The target is a DUF427 domain-containing protein from Trichosporonaceae.

Target sequence: MLNKPGDIDIRPSKVHVQVYSQRGALLADSSSPVELDEFRCPTRYYLPRDDVKWDQLEKTDTVTKCPYKGTCDLYWAAKDDELAKPIAWEYADPLPAVDAIKGRVAFWNEQVKLLIDGVEWRKGNEQSHKGQK

Starting minibinder sequence: QFNIDYGDMSEEELDEVLDRAVTITVTVPKEKGDEPKIKEATVKFYDYDDKLLKEVNVEVLFENGRVILIIEGKEQSQKIAPGETVTLPPIINP

Backbone model:
């Protein structure tokens, strides 16, 4: 049940996830995601670091503090984005409740071209989490 | 839920904007760097198609060279210089 802030569900998955920058560069390609559903969020796909195309990403200085997942200070932008918008993150030391995402890289679905089993993700698509308001 | 006044937006209007927004930018004036707060920052919200949803002129927290936004208990920050515009993560979650 994802019906209040801080409700989170995590599961391993075998769906094929492909991530492209808005300009078409491949950023990640994985069949070993950990899926995280959070209240008011689309499903985020946390990918192994080895499946990420690091030569296409650059570190940014963004920091977030989430009461449910912890502090995140590992943010990345696509190198082909002149604005260096943060589009990817990694929790190196997440809170215990979400330990399964530790060391994995996730991308904002909304800021990349994201394919799930070959189908392009779009906000409000049936493949996105329906608890989002 | 917010430690930042979002200008003229009602709570209902802000909820609608946050539901649609996927890009947030913050601009600080070159000559208005009053620490620990920047009183005349411009915050712009954009949708999936990069269309402007809303623009507000607001007071934001500014600490140690970083602009700070807190929405629904989630804090995000980024380095910003006076006169700069920076892009913040989508408000609703990393």
């Amino acid at each position: 049940m994802l019906n209040k802030p801080g409700d989170i569900d995590i599961r391993p998955s075998k769906v094929h996830v492909q991530v492209y920058s808005q300009r078409g560069a491949l950023l990640a390609d994985s069949s070993s995601p950990v899926e995280l559903d959070e209240f008011r969020c689309p499903t985020r796909y946390y990918l192994p670091r080895d499946d990420v195309k690091w030569d296409q990403l650059e570190k940014t200085d963004t920091v977030t503090k989430c009461p449910y997942k912890g502090t995140c200070d590992l943010y990345w932008a696509a190198k082909d984005d002149e604005l260096a918008k943060p589009i990817a993150w990694e929790y190196a030391d997440p809170l215990p409740a979400v330990d399964a995402i530790k060391g994995r890289v996730a991308f904002w679905n909304e800021q990349v071209k994201l394919l799930i089993d070959g189908v392009e993700w779009r906000k409000g698509n049936e493949q996105s989490h329906k608890g989002q308001k | 839920q917010f430690n930042i006044d979002y200008g003229d937006m009602s709570e209902e209007e802000l909820d609608e904007v946050l539901d649609r927004a996927v890009t947030i930018t913050v601009t600080v004036p070159k000559e208005k760097g009053d620490e620990p707060k920047i009183k005349e920052a411009t915050v712009k919200f954009y949708d999936y198609d990069d269309k402007l949803l809303k623009e507000v002129n607001v007071e934001v927290l500014f600490e140690n060279g970083r602009v700070i936004l807190i929405i629904e208990g989630k804090e995000q920050s980024q380095k910003i210089a006076p006169g700069e515009t920076v892009t913040l993560p989508p408000i609703i979650n990393p």

All structures and binding effects described here, however plausible, are computed rather than measured.

## Variant 1

Introduced into the starting binder, R66Y, Q76H and P90K produce a large loss in predicted binding. Originally, strand residue R66 hydrogen-bonds to the backbone of target D61, Q76 grazes target V63 and T64, and loop residue P90 rests on target W108. The variant cannot be placed reliably on the target, so its contacts are unknown. The starting sequence remains the working design.

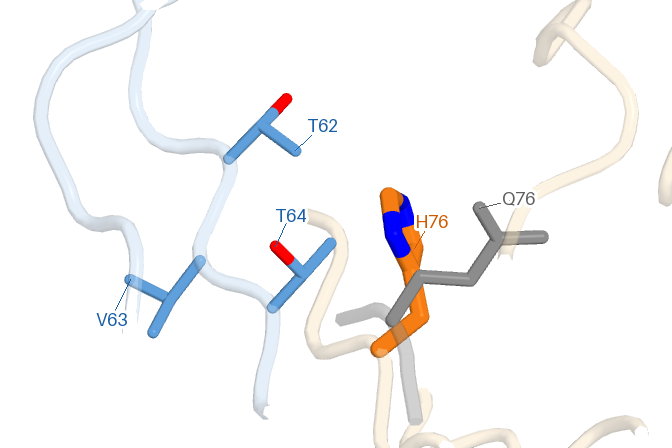
Q76H beside target T62, V63 and T64, with the old side chain gray, the new one orange and target residues blue. Dashes in these pictures mark polar contacts in a single prediction; a bond that most other predictions lack is treated as absent in the text.

## Variant 2

Checked in silico, E75V with P94V looks like a downgrade. Valine at strand position 75 keeps the backbone hydrogen bond to target K65 but loses glutamate's salt bridge and packing with that lysine. At the binder's tip, P94 lies against target T64, Y75, W89 and W108, of which valine retains only W89. Either loss could outweigh the contacts gained elsewhere, and neither change is kept.

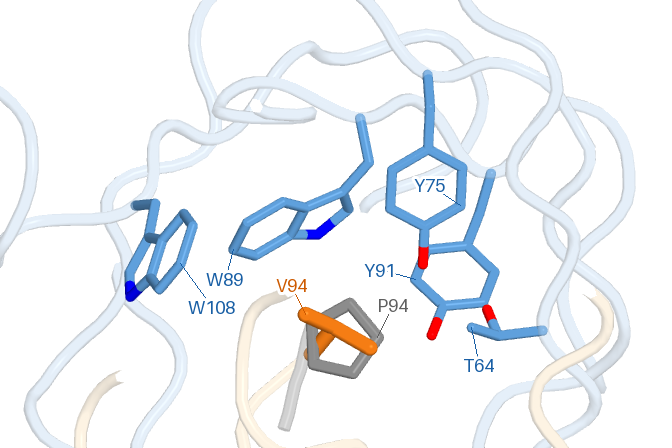
P94V among target T64, Y75, W89, Y91 and W108.

## Variant 3

Predicted binding after P36A and K74H is on par with that of the working design. Loop position 36 has no lasting target contact in either form. On the binder's strand, K74 forms a salt bridge with target E38 but sits near the like charge of K69, whereas histidine nestles against target C66, P67 and Y68. Added packing and reduced repulsion may offset the lost bridge. The working design stays as it is.

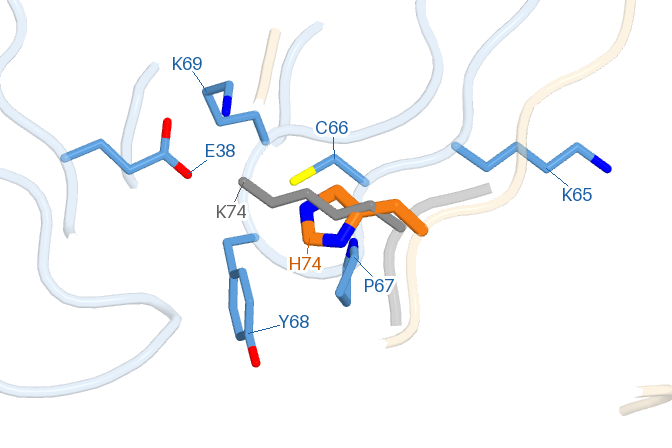
K74H near target E38 and K65 through K69.

## Variant 4

The set V22F, S77R and P90F merits a look because it greatly impairs modelled binding. In the working design, V22 touches target E110, S77 pairs backbone to backbone with target V63, and P90 meets target W108. All three replacements are bulkier and might crowd the interface, but no dependable complex emerges to show this. All are discarded.

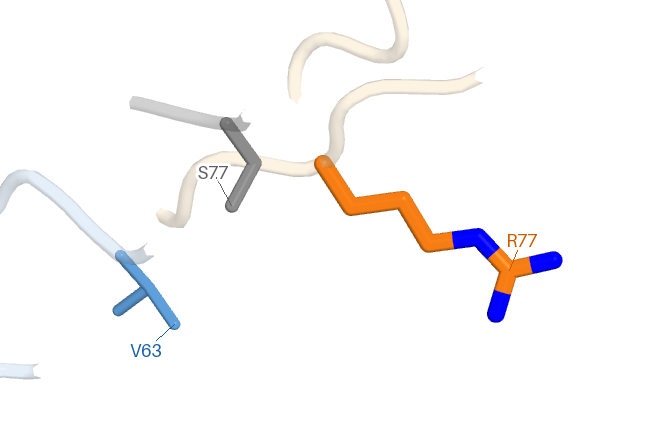
S77R beside target V63, overlaid on the earlier design's pose.

## Variant 5

Made in the working design, R66K and S77V produce a steep loss in predicted binding and are dropped. The binder's position becomes uncertain. Lysine keeps arginine's charge but may not reach the backbone of target D61, while branched valine might disturb the strand pairing at target V63.

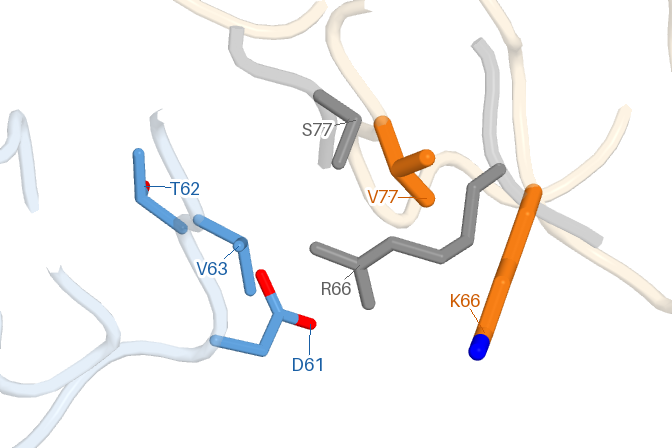
S77V and R66K near target D61, T62 and V63, overlaid on the earlier design's pose.

## Variant 6

Assessed computationally, S77R with P90F looks like a severe downgrade and is rejected. As in variant 4, no reliable complex forms, so that failure does not require V22F. Disruption at target V63, W108 or both is a plausible cause.

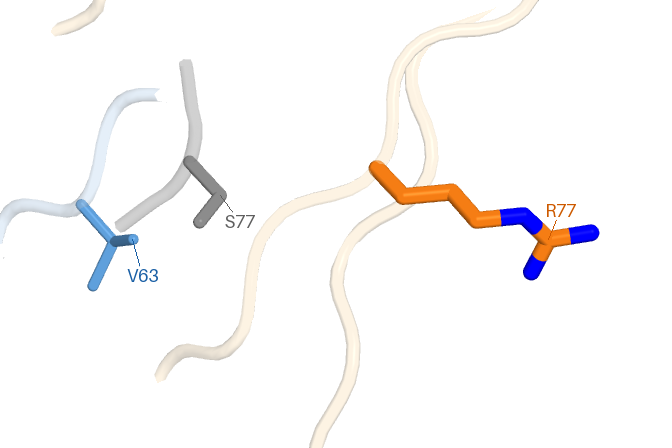
S77R next to target V63, superimposed on the earlier design's pose.

## Variant 7

Computed binding after D19N, E75K and L88I is far worse than that of the working design, which stands. Beforehand, helix residue D19 makes a backbone hydrogen bond with target K123, and loop residue L88 has no steady partner. The variant's placement is unresolved, but charge reversal is a natural suspect: E75K replaces the salt bridge partner of target K65 with another positive charge.

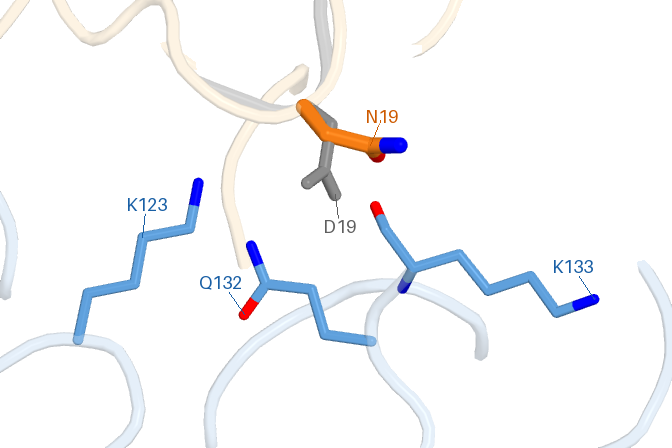
D19N near target K123, Q132 and K133, overlaid on the earlier design's pose.

## Variant 8

The pair R66A and K74Y is notable because it sharply weakens predicted binding. Alanine cannot supply arginine's hydrogen bond to target D61, and tyrosine cannot form a salt bridge with target E38. No trustworthy pose results, but since variant 3 tolerates losing that bridge, suspicion falls on the missing arginine or tyrosine's bulk. Neither change is kept.

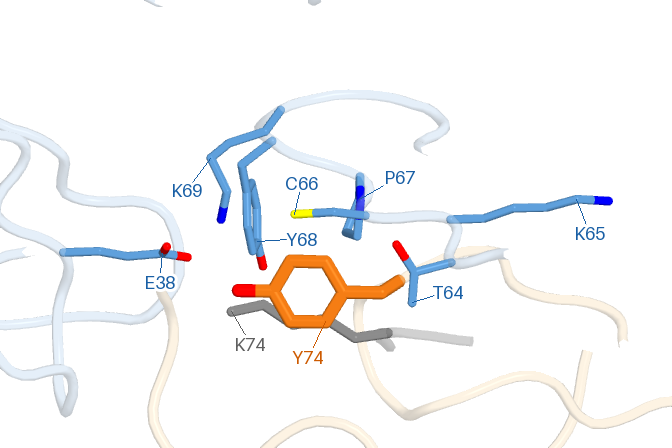
K74Y near target E38 and T64 through K69, overlaid on the earlier design's pose.

## Variant 9

Introduced together, I70R and K74H produce a gain in predicted binding. Histidine again lies against target C66, P67 and Y68. Strand position 70 has no persistent target contact before or after, and binder E72 loses its salt bridge with target R40. The contacts do not explain why this pairing does better than variant 3. Both changes enter the working design.

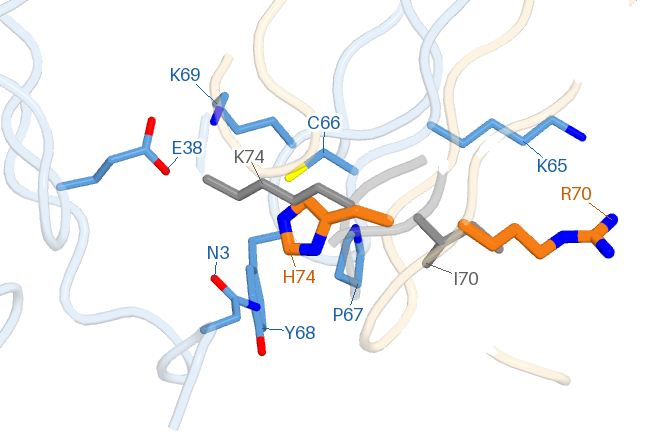
K74H and I70R with target N3, E38 and K65 through K69.

## Variant 10

Checked in silico, R66L, H74E and P89S look like a major downgrade and are set aside. With no credible bound structure, the reasons are conjecture. Leucine cannot repeat arginine's hydrogen bond to target D61, glutamate puts a charge where histidine's ring meets target C66, P67 and Y68, and serine offers target W108 less nonpolar surface than proline.

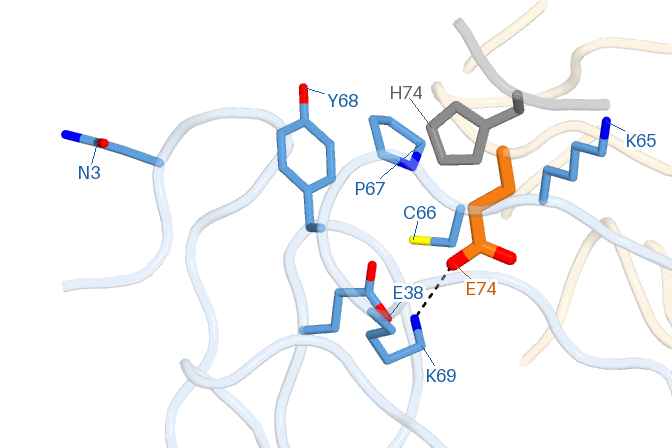
H74E with target N3, E38 and K65 through K69.

## Variant 11

Modelled binding after K79R and T87D is worse than that of the working design. Both positions lie on binder strands. Arginine touches target D61 just as lysine does, while aspartate keeps threonine's contact with target K85 but loses P86. A negative charge beside a lysine might seem attractive, yet no salt bridge appears, and the lost packing may matter more. Both changes are dropped.

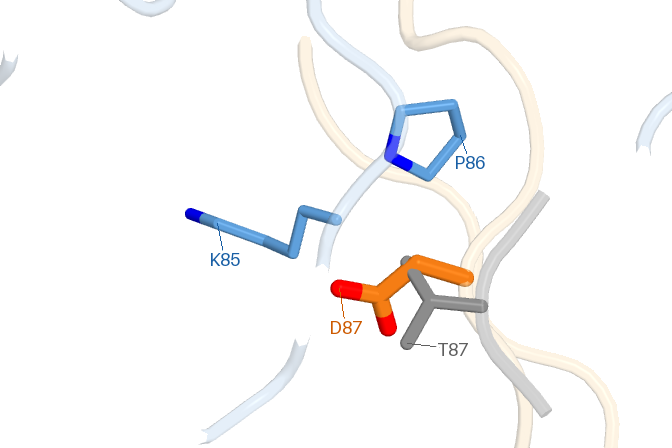
T87D beside target K85 and P86.

## Variant 12

The set V22T, P89V and I91L merits a look because it improves predicted binding. In the binder's loop, P89 contacts target T62 and W108, and valine reaches Y75 and P86 as well. T22 still touches target E110, and position 91 still has no steady partner. A better fit among the target's rings is a reasonable explanation, though P89V is not tested alone. All three changes are carried forward.

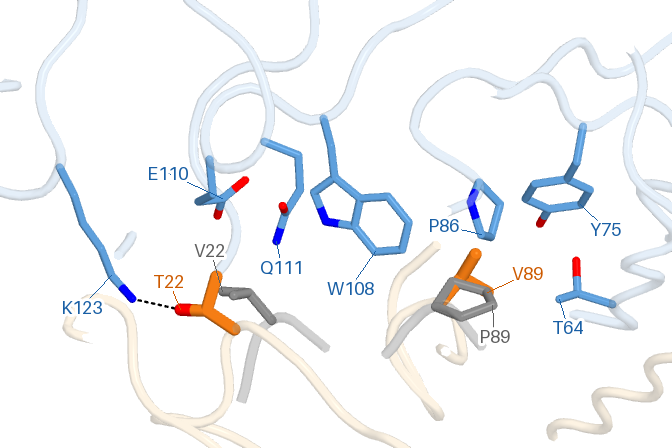
P89V and V22T with target residues including Y75, P86, W108, E110 and Q111.

## Variant 13

Added to the working design, A21V, G83D and I92L produce a loss in computed binding. None of the original residues steadily contacts the target. Afterward, V21 just brushes target K123, L92 skims target E38, R40 and C41, and D83 remains unengaged. Packing is lost between binder D19 and target R40, and between binder V89 and target T62, suggesting an unhelpful shift in fit. The changes are not retained.

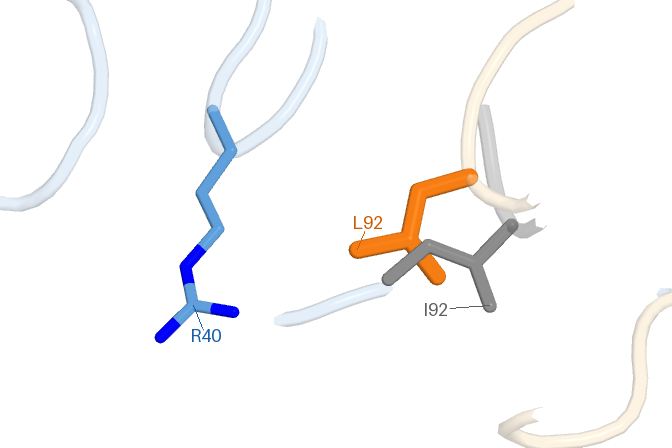
I92L beside target R40.

## Variant 14

Evaluated computationally, D19P, T23S and R66K look like a severe downgrade and are discarded. In the working design, D19 now forms a salt bridge with target R40, and T23 hydrogen-bonds to target Q111. Proline removes the charge and may strain the helix, while lysine again risks the bond to target D61. The variant has no dependable pose to distinguish these possibilities.

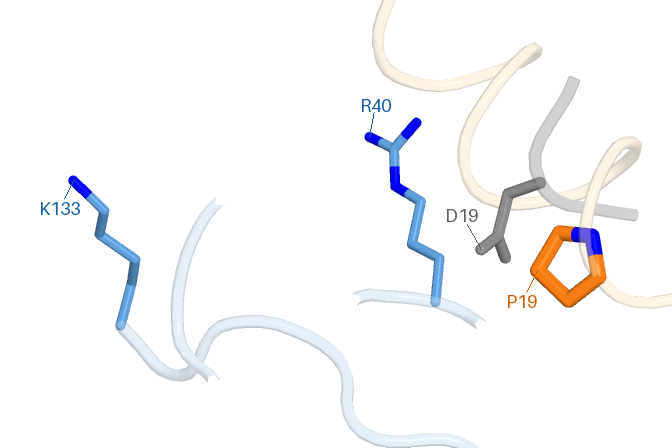
D19P near target R40 and K133.

## Variant 15

Predicted binding after Y48Q, Q76M and V89F is weaker than that of the working design, which is retained. Loop position 48 loses target K123, and strand position 76 keeps target T64 but loses T62. F89 touches target Q111 instead of T62, Y75, P86 and W108, suggesting that phenylalanine is too large for the site valine occupies.

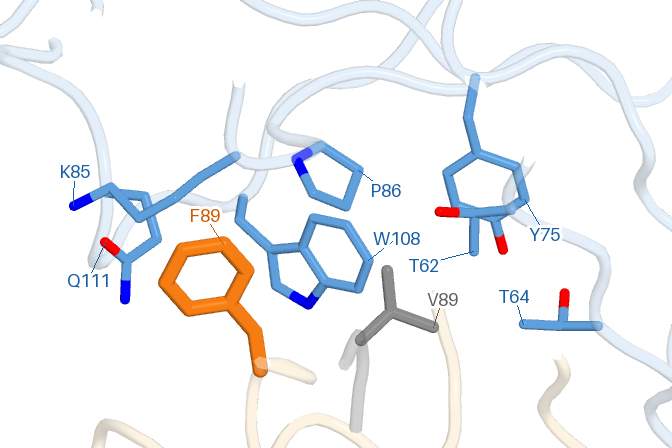
V89F with target residues including T62, Y75, P86, W108 and Q111.

## Variant 16

The set H74M, Q78L and T87Q is instructive because it greatly impairs expected binding. The original strand residues engage the target at C66 and P67, at T62, and at K85, respectively. Leucine cannot reproduce glutamine's side-chain hydrogen bond to target T62, and flexible methionine may replace histidine's ring poorly. The binder cannot be positioned with confidence, so the cause stays open. None of the changes is kept.

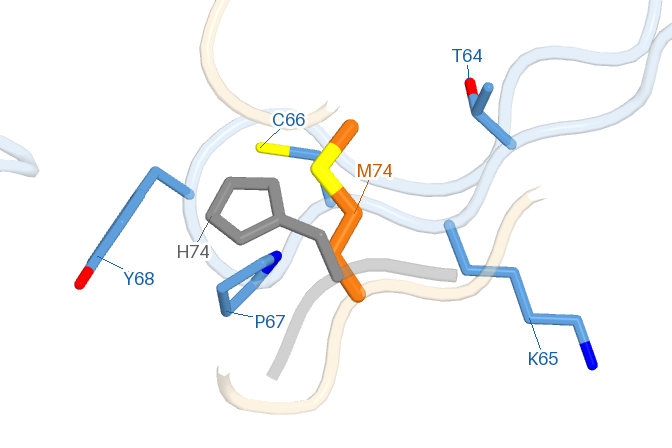
H74M beside target T64 through Y68.

## Variant 17

Introduced into the working design, N3D and D8E produce a gain in predicted binding. Neither loop position steadily touches the target, before or after. Elsewhere, binder E11 gains contact with target L2, and binder I92 and N93 engage target N3, while binder D19 loses packing against target R40. The benefit may be indirect, through the target's N-terminus, but the contacts do not show how it arises. Both changes are carried forward.

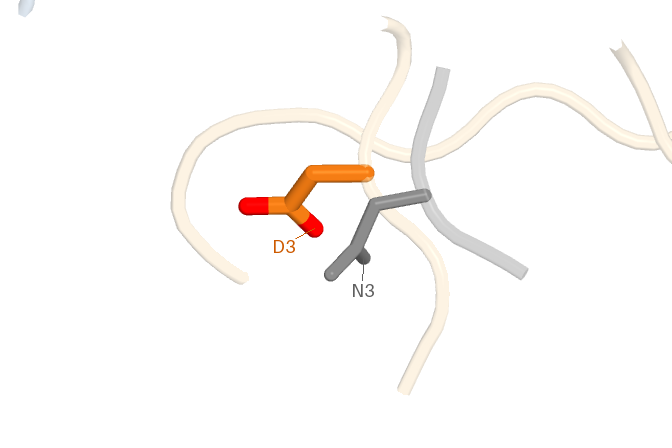
The binder's N3D change, with no target residue close enough to be drawn.

## Variant 18

Checked in silico, D19P with V89A looks like a large downgrade. Proline makes a backbone hydrogen bond with target K123 but forfeits the helix's salt bridge from position 19 to target R40. Alanine keeps target P86 and W108 but no longer reaches T62 or Y75, so it probably underfills the site. Binder E11, L14 and E72 also lose contact with target L2. Neither change is kept.

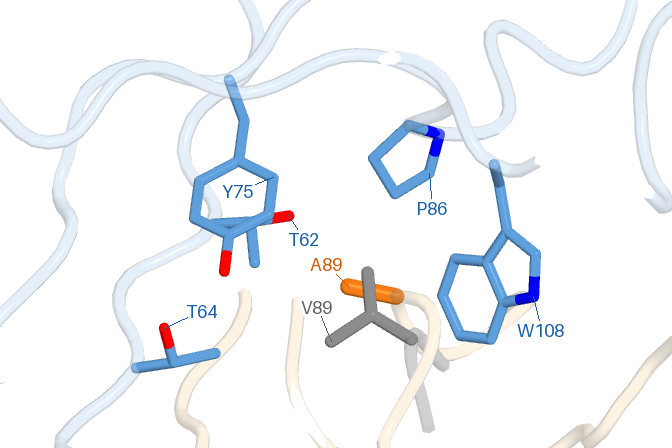
V89A among target T62, T64, Y75, P86 and W108.

## The resulting design

Variant 17 is the best design overall, with far better predicted binding than the start and a confidently modelled interface. It carries N3D, D8E, V22T, I70R, K74H, P89V and I91L.

Final sequence: QFDIDYGEMSEEELDEVLDRATTITVTVPKEKGDEPKIKEATVKFYDYDDKLLKEVNVEVLFENGRVILRIEGHEQSQKIAPGETVTLVPLINP

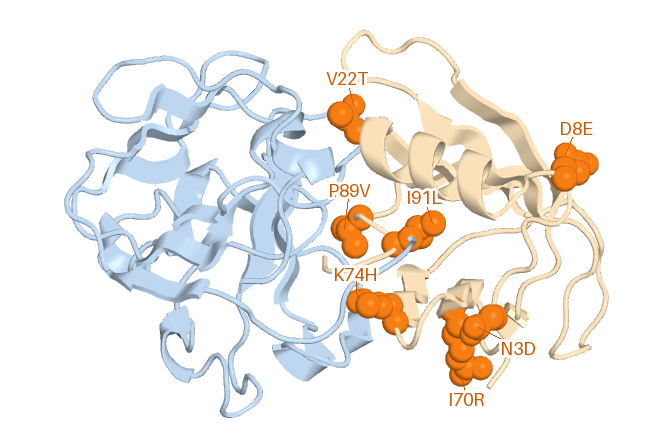
The final complex, with the target pale blue, the binder pale orange and side chains that differ from the start as orange spheres.

## What the target wants

The predictions favor a binder strand paired with the target's, with backbone hydrogen bonds from binder E75 and S77 to target K65 and V63. Around this pairing they favor an acid at 75 for target K65, histidine at 74 against target C66 and P67, glutamines at 76 and 78 beside target T62, and arginine at 66 reaching the backbone of target D61.

In the binder's C-terminal loop, a medium-sized nonpolar residue at 89 appears to suit target T62, Y75, P86 and W108, with prolines retained at 90 and 94. Acidic D15 and D19 on the binder's helix complement target R40, and the binder's aromatic Y48 lies against target E110, W121 and K123. Positions without direct contacts can also matter, as N3D and D8E together show.

The predictions disfavor replacing binder R66, S77 or P90, reversing the charge at 75, removing the acid at 19, and making 89 as small as alanine or as large as phenylalanine. Because every variant combines changes, each of these preferences remains an inference.